The target was DegV, a fatty acid-binding protein from Eubacteriales, represented by a sequence that may cover only one domain: MFKVIGDSSTDVDQAFQEKYPVTIVPFKLMIDGNEYVDDASLDVDHFISDMKKSENTPKSACPSPNDFLAHFEGDDDEIFIVTISSKLSGTYNSAMLAKNIYDSENPAKKLIHIFDSLGAAAGETLIARKIYEFKNLGYSTEKLIEQMTDFINDMRVIFISESLDNLIKNGRISKWKGLIASTLNILPIMGSDGHGEIKLIEKVRNTNKAYSRLIEIMQQELIKNGKKIVAITHVGNPERANQIEEEISKMDCVEEIVNVKCAGLSSLYADKKGIIVAF

Its binding site comprised helical surfaces and adjoining loops, with a mixture of polar and hydrophobic side chains. The starting design was a helical minibinder of 90 residues: ESPEERKQAKEMYELTLGSLKRMRAQLRDYLPQDPNDEPVKERLVKTEAAIVEIQRKEGKLTLAEARAVNKEVLRTLKNFFKELEELKSQ

Here is the predicted structure of the unmutated complex.
């Protein structure tokens, strides 16, 4: 019938996969010349340990077009693909090239659509979840694409990270913005700018206040926009993820919360203790 | 050509040009990791030349010609990325 594909920035766990199957096309991660494939077999905790032991900046390589093409086979009439923001990675381009190659070899055989998430991590998880929601509502393909496009344009992706070094050194945010955010005793709340890039939302002193402030921002925007589903992904930080889930679950408008561990790519950029939320 | 065929030819032209520009972006993203990768450098030069060549043909291709160009471009892309993946896995 249909298939959902995500790059490995799409954070999922077994429980999510049992309800909402997502075929993961992995990034390759590199530390000190060692390659890690970001699929279900990756020991993410071991990868994080290796990353923290290294003096060198970890790197990533997005999937190639052929990595996506391998998953277009089968009897599905529709394929929906979710990628990390096209402003942050070449993954969207790889997926689009794969679609173009497939369509040239198989005219009118399948509908393949790529959603540029304009985000990452929890944002991609949320989009994958919303595809299943729209399918359950019986949307036509055209309506699903239209509604998902509107949803992505309104979606918020917000994160807290104890270190921005990997984002800065890999060119995902400007050196100037990162230096400001790293000022002593300030924990920056970062997020999407609505156009697929990362911006500073707010500077907050100390960790407890940063998370309280994050929860307050979420509460205000969830009410204002009537958002029903929240995704939380974390890098070894279940205490804070559960705190956020507990507070947000009290809100009448929130019908579902997805709370999962980050895979390798999300962990590389959000670093240990990172928290990403999307709605 | 009918009006519908002219529309389809334009769509195919834009698809081809878009695919070449995406290839260029991917190759430029690869080169900082290994600036001395000669196959990637050579492909980037050919891709940039193909972009210029296809842009000069805007509005000038029949539907059959636009389809043939598109098919050849995408075949070249598929083969090169397959070869690049094989090299990186060694």
């Amino acid at each position: 019938m249909f298939k959902v594909i995500g790059d490995s920035s799409t954070d999922v766990d077994q429980a999510f996969q049992e309800k909402y199957p997502v075929t993961i096309v992995p990034f390759k991660l590199m530390i000190d010349g060692n390659e890690y494939v970001d699929d279900a077999s990756l020991d993410v905790d071991h990868f994080i340990s290796d990353m923290k032991k290294s003096e060198n900046t970890p790197k990533s390589a997005c999937p190639s077009p052929n990595d996506f093409l391998a998953h277009f086979e089968g009897d599905d009439d529709e394929i929906f693909i979710v990628t990390i923001s096209s402003k942050l990675s070449g993954t969207y381009n790889s997926a689009m090239l794969a679609k173009n190659i497939y369509d040239s070899e198989n005219p009118a055989k399948k509908l393949i659509h790529i959603f540029d998430s304009l985000g990452a991590a929890a944002g991609e998880t949320l989009i994958a979840r919303k595809i299943y929601e729209f399918k359950n509502l019986g949307y036509s393909t055209e309506k699903l694409i239209e509604q998902m496009t509107d949803f992505i344009n309104d979606m918020r992706v917000i994160f807290i990270s104890e270190s921005l070094d990997n984002l800065i050194k890999n060119g995902r945010i400007s050196k100037w913005k990162g230096l400001i955010a790293s000022t002593l005793n300030i924990l920056p709340i970062m997020g999407s700018d609505g156009h697929g890039e990362i911006k500073l939302i707010e500077k907050v002193r100390n960790t407890n206040k940063a998370y309280s402030r994050l929860i307050e921002i979420m509460q205000q925007e969830l009410i204002k926009n009537g958002k029903k589903i929240v995704a939380i992904t974390h890098v070894g930080n279940p205490e804070r993820a559960n705190q956020i889930e507990e507070e947000i679950s009290k809100m009448d408008c929130v019908e579902e919360i997805v709370n999962v561990k980050c895979a390798g790519l999300s962990s590389l950029y959000a670093d240990k203790k990172g928290i990403i939320v999307a709605f | 050509e009918s009006p519908e065929e002219r529309k389809q030819a334009k769509e195919m032209y834009e698809l081809t040009l878009g695919s070449l520009k995406r290839m260029r972006a991917q190759l430029r993203d690869y080169l900082p990791q290994d600036p001395n990768d000669e196959p990637v450098k050579e492909r980037l030069v050919k891709t940039e030349a193909a972009i210029v060549e296809i842009q000069r043909k805007e509005g000038k291709l029949t539907l059959a010609e636009a389809r043939a160009v598109n098919k050849e471009v995408l075949r070249t892309l598929k083969n090169f990325f397959k070869e690049l993946e094989e090299l990186k896995s060694q």

The binder's first helix lay against the target from Gly90 to Asn100, while its third helix met target residues around Pro65 and Ile101. All structures and outcomes described here were computed predictions, not laboratory measurements.

## Variant 1: positions 26 and 88

Substituting glutamine 26 to tyrosine and lysine 88 to arginine was predicted to help binding greatly. Gln26 had hydrogen-bonded to the target's Ser94 and Gly90 backbone, whereas the aromatic tyrosine rested against target Ser64. Binder Met23 also gained contact with target Leu97, although binder Glu85 lost its hydrogen bond to Ser64. Neither residue at position 88 made a steady contact, but the two effects were not separated. This variant became the working design.

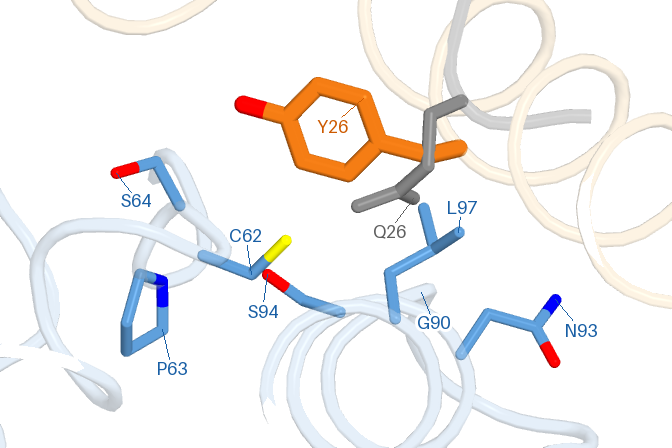
Glutamine 26 to tyrosine, with the old side chain in gray, the new one in orange and target residues, including Ser64, Gly90 and Ser94, in blue. The close-ups each come from a single predicted structure, whose polar contacts are dashed; only those that persist from model to model count as bonds in the text.

## Variant 2: positions 77 and 88

With leucine 77 to aspartate and arginine 88 to valine, the binder was predicted to bind far more weakly than the working design. No reliable pose emerged. Leu77 had lightly touched target Leu97, so a carboxylate may have been costly beside this hydrophobic surface, though the valine could also have contributed. Neither substitution was kept.

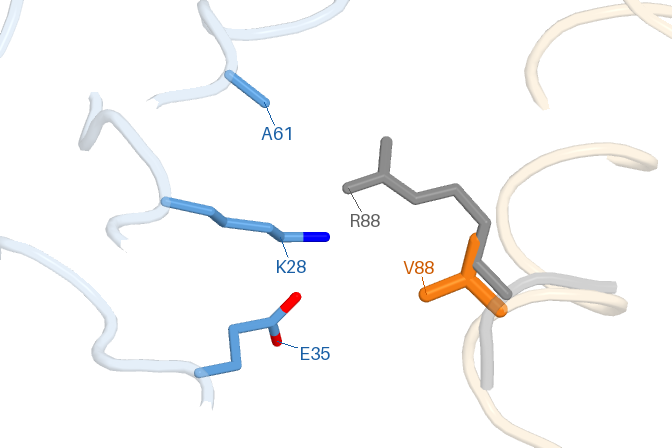
Arginine 88 to valine, laid onto the earlier pose near target Lys28, Glu35 and Ala61.

## Variant 3: positions 22 and 78

With arginine 22 to glutamate and lysine 78 to glutamine, the modelled hold on the target loosened. Glu22 preserved the hydrogen bond to target Asn93 and the packing against target Met96. Gln78 still met target Ile101 but, being uncharged, gave up the salt bridge to target Glu105. That loss was a plausible but unproven cause, and the pair was discarded.

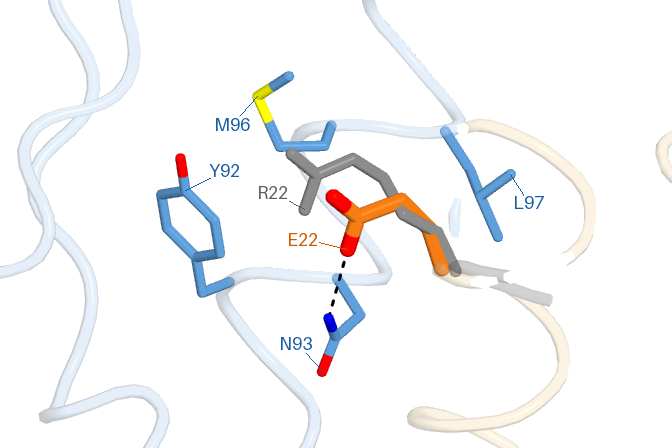
Arginine 22 to glutamate beside target Asn93, Met96 and Leu97.

## Variant 4: position 26

The tyrosine 26 to lysine variant was expected to bind far less tightly than the working design. Tyrosine had lain against target Ser64, whereas the lysine variant could not be placed with confidence. This uncharged patch probably offered little compensation for stripping water from a charged amine. Tyrosine was retained.

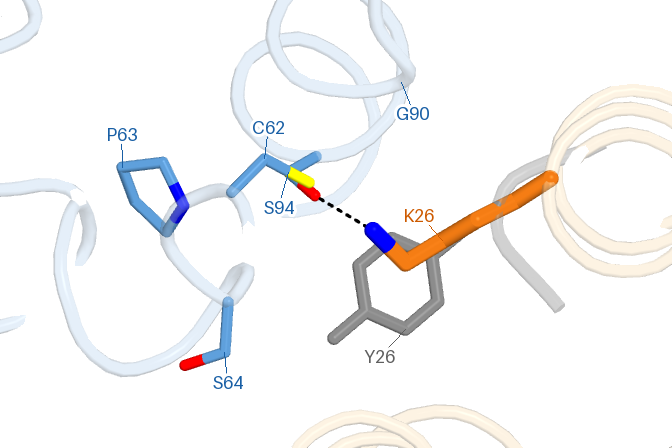
Tyrosine 26 to lysine near target Cys62, Ser64 and Ser94.

## Variant 5: position 77

Predicted engagement of the target intensified with leucine 77 to valine. The leucine had grazed target Leu97, and the valine grazed target Ile101 instead. Neighbouring binder Lys78 regained a backbone hydrogen bond to target Asn66 and packing against target Leu69, while binder Phe81 lost contact with Leu97. The shorter hydrophobic side chain may have let the third helix settle more favourably, and it was carried forward.

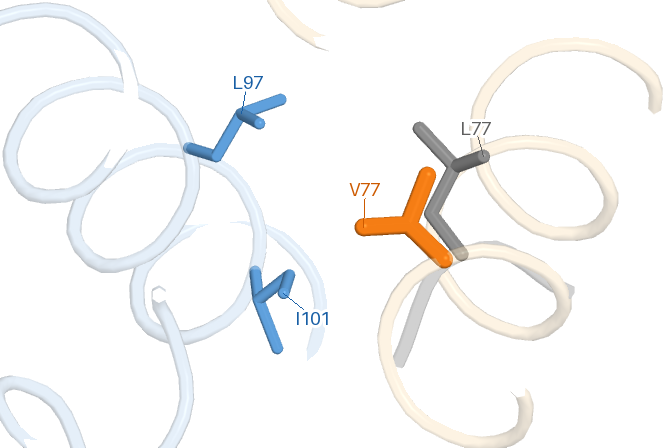
Leucine 77 to valine beside target Leu97 and Ile101.

## Variant 6: positions 19 and 26

Substituting serine 19 to arginine and tyrosine 26 to asparagine was predicted to hinder binding severely. Ser19 had hydrogen-bonded to target Asn100, and Tyr26 had covered target Cys62 and Ser64. With no dependable pose for the variant, crowding by arginine and loss of nonpolar surface at position 26 both remained possible explanations. The working design stood.

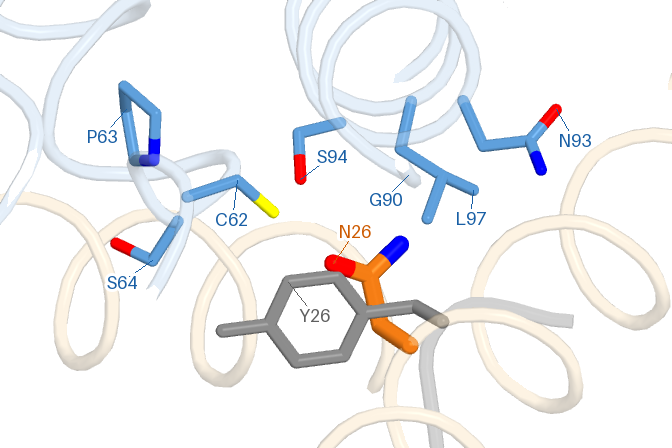
Tyrosine 26 to asparagine, laid onto the earlier pose near target Cys62, Ser64 and Ser94.

## Variant 7: position 32

The binder carrying proline 32 to methionine was computed to bind more strongly than the working design. Proline had made no steady contact, and methionine only brushed target Asn170 and Arg172. Nearby, however, binder Asp29 came against target Ser89 and Gly90, and binder Tyr26 reached target Ser94. Because proline constrains a helical backbone, its removal may have let this segment seat better. Methionine was kept.

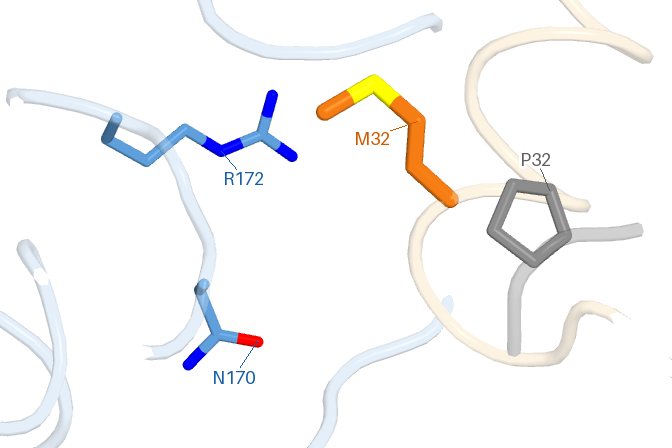
Proline 32 to methionine near target Asn170 and Arg172.

## Variant 8: position 26

With tyrosine 26 to valine, the predicted hold tightened. The ring had by then contacted target Cys62, Gly90 and Ser94, whereas valine sat against Asn93 and Ser94. Binder Ala25 also reached Asn93, and binder Tyr30 gained packing against target Ala61 and a hydrogen bond to the Cys62 backbone. A compact nonpolar residue apparently suited the patch while letting its neighbours approach. Valine entered the working design.

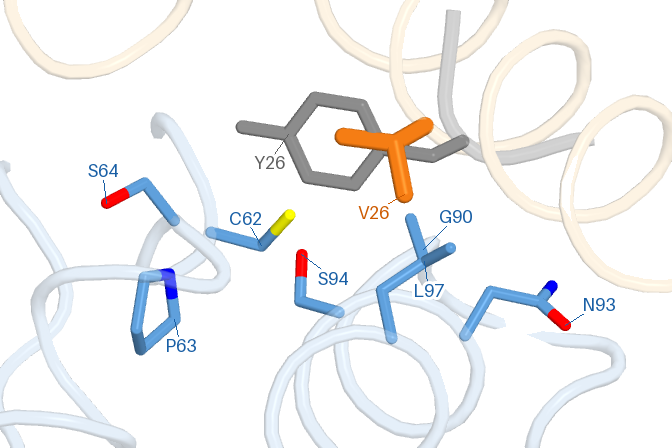
Tyrosine 26 to valine among target Cys62, Gly90, Asn93 and Ser94.

## Variant 9: position 55

The glutamine 55 to glutamate variant was expected to bind about as well as the working design. This second-helix position had no steady target contact in either form, so the added charge presumably mattered little. It was not adopted.

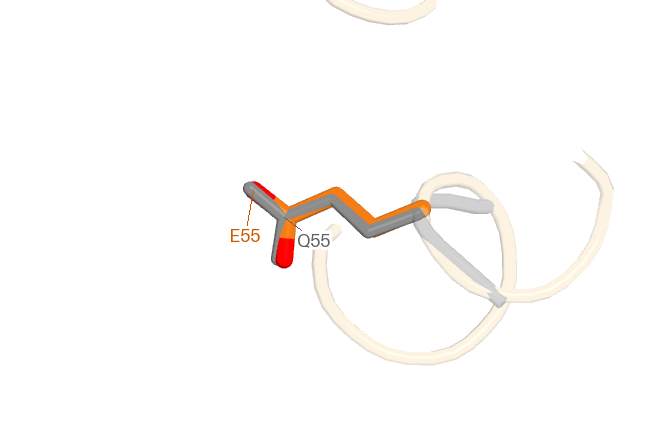
Glutamine 55 to glutamate, with no target residue close enough to draw.

## Variant 10: position 22

Modelled engagement persisted essentially unchanged with arginine 22 to aspartate. Aspartate lost contact with target Met96 but still hydrogen-bonded to target Asn93 and touched target Leu97, suggesting that positive charge was dispensable here. This also pointed indirectly to position 78 as the weakness of variant 3. Arginine stayed.

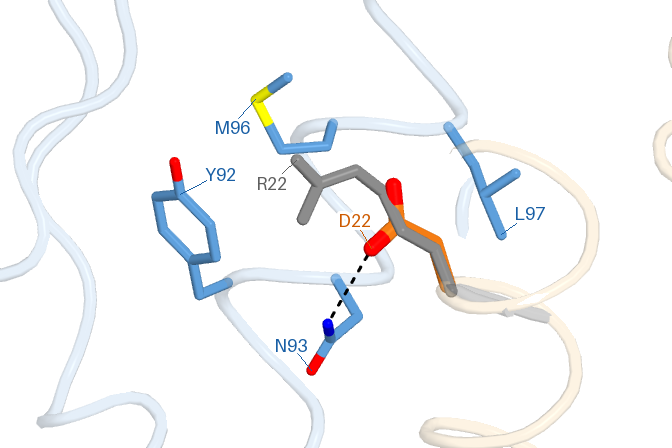
Arginine 22 to aspartate beside target Asn93, Met96 and Leu97.

## Variant 11: position 19

Substituting serine 19 to aspartate was predicted to be roughly neutral for binding. Aspartate, also a short hydrogen-bond acceptor, maintained the bond to target Asn100 and added contact with target Leu97. Elsewhere, binder Val77 gained packing against target Ile101 and binder Tyr30 lost it against target Ala61, changes that may have cancelled. Serine was retained.

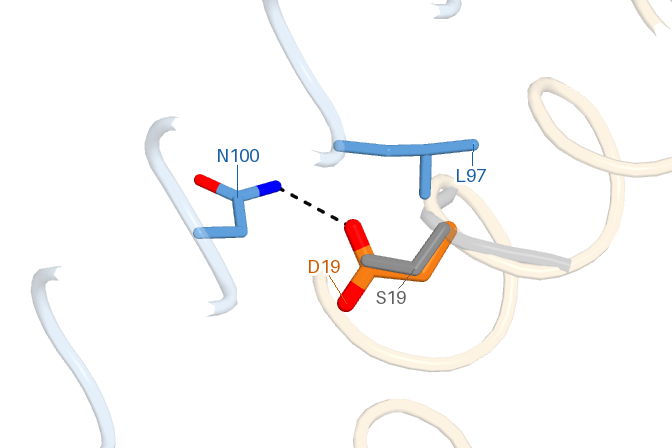
Serine 19 to aspartate beside target Leu97 and Asn100.

## Variant 12: position 70

With asparagine 70 to isoleucine, the binder was computed to bind about as strongly as the working design. The third-helix asparagine had only skimmed target Ser104, and isoleucine found no steady partner, consistent with a peripheral position. The substitution was set aside.

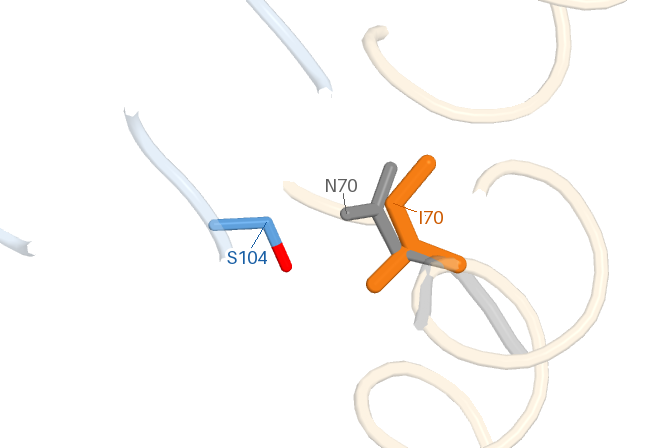
Asparagine 70 to isoleucine near target Ser104.

## Variant 13: positions 22 and 29

With arginine 22 to serine and aspartate 29 to glutamate, the predicted hold was about the same. Ser22 still hydrogen-bonded to target Asn93. The longer Glu29 lost the salt bridge to target Arg172 but kept the bond to the target's Gly90 backbone and added others to its Ser89 and Cys62 backbone. One polar network seemed to replace another, and neither substitution was kept.

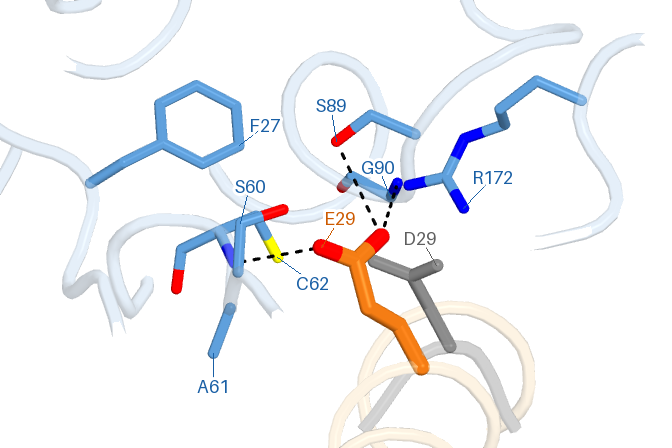
Aspartate 29 to glutamate among target Cys62, Ser89, Gly90 and Arg172.

## Variant 14: position 32

The methionine 32 to aspartate variant was expected to bind about as tightly as the working design. A salt bridge to target Arg172 replaced methionine's glancing contacts. That such different residues performed alike suggested that the earlier gain came from removing proline. Methionine remained.

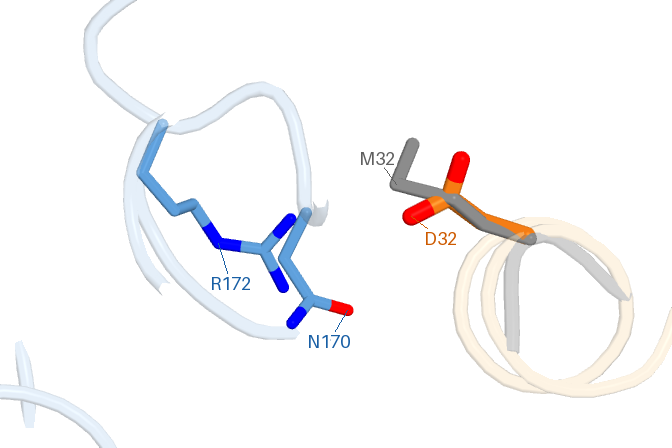
Methionine 32 to aspartate near target Asn170 and Arg172.

## Variant 15: position 33

Computed engagement was little changed by glutamine 33 to arginine. Arginine still lay against target Ser60 but lacked glutamine's hydrogen bonds to that residue's backbone and to target Asn170. Binder Asp29 also lost its bond to target Gly90. The contacts did not explain why these losses were tolerated, and glutamine was retained.

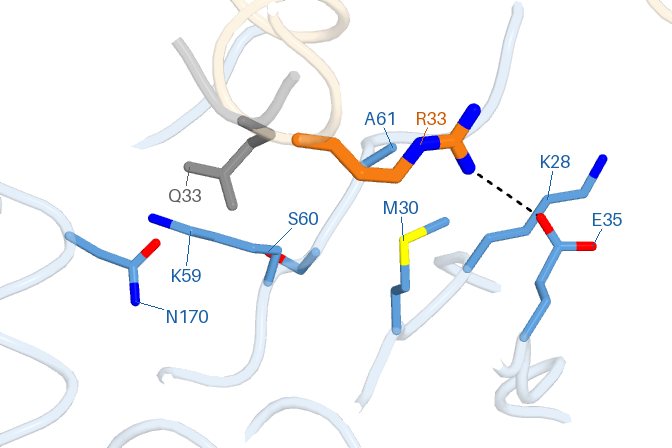
Glutamine 33 to arginine near target Lys59, Ser60 and Asn170.

## Variant 16: positions 23 and 57

Substituting methionine 23 to phenylalanine and lysine 57 to alanine was predicted to leave binding much as it was. The flexible methionine had packed against target Leu97, which the rigid ring only grazed. Position 57, on the second helix, made no steady contact before or after. Neither substitution was carried forward.

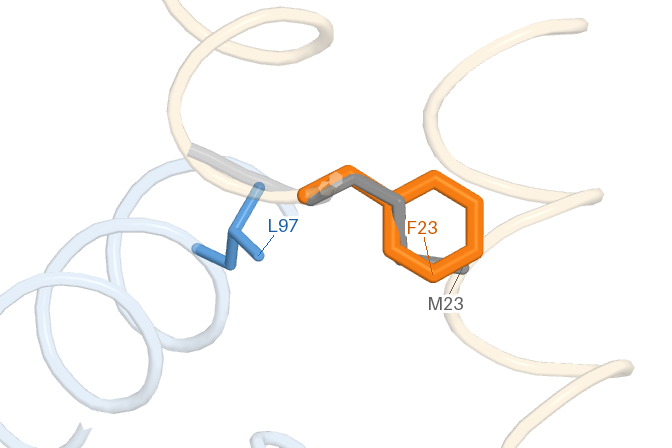
Methionine 23 to phenylalanine beside target Leu97.

## The resulting design

Variant 8 was the best overall and was predicted to bind far better than the start, from which it differed by Val26, Met32, Val77 and Arg88. Its sequence was: ESPEERKQAKEMYELTLGSLKRMRAVLRDYLMQDPNDEPVKERLVKTEAAIVEIQRKEGKLTLAEARAVNKEVLRTVKNFFKELEELRSQ

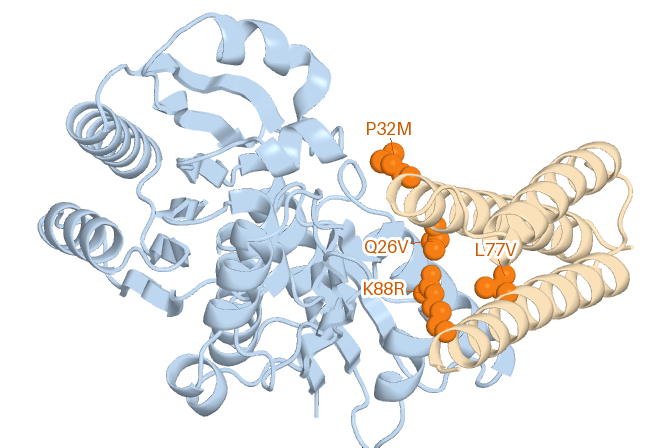
The final complex, with the target in pale blue, the binder in pale orange and side chains differing from the start as orange spheres.

The predictions favoured an interface carried by two binder helices. On the first, position 26 did best as a compact nonpolar residue against target Asn93 and Ser94. Positions 19 and 22 accommodated several hydrogen-bonding side chains facing target Asn100 and Asn93, respectively. An acidic residue at 29, together with Tyr30 and Gln33, engaged the target's loops, while position 32 accepted methionine or aspartate in preference to proline.

On the third helix, the favoured design set hydrophobic Leu74, Val77 and Phe81 against target Ile101, Leu97 and Pro65, although only position 77 among them was varied. Binder Lys78 appeared worth preserving for its salt bridge to target Glu105. The predictions argued most directly against lysine at 26 and proline at 32. Asparagine at 26, arginine at 19, aspartate at 77 and glutamine at 78 were also suspect, but each was assessed only alongside a second substitution.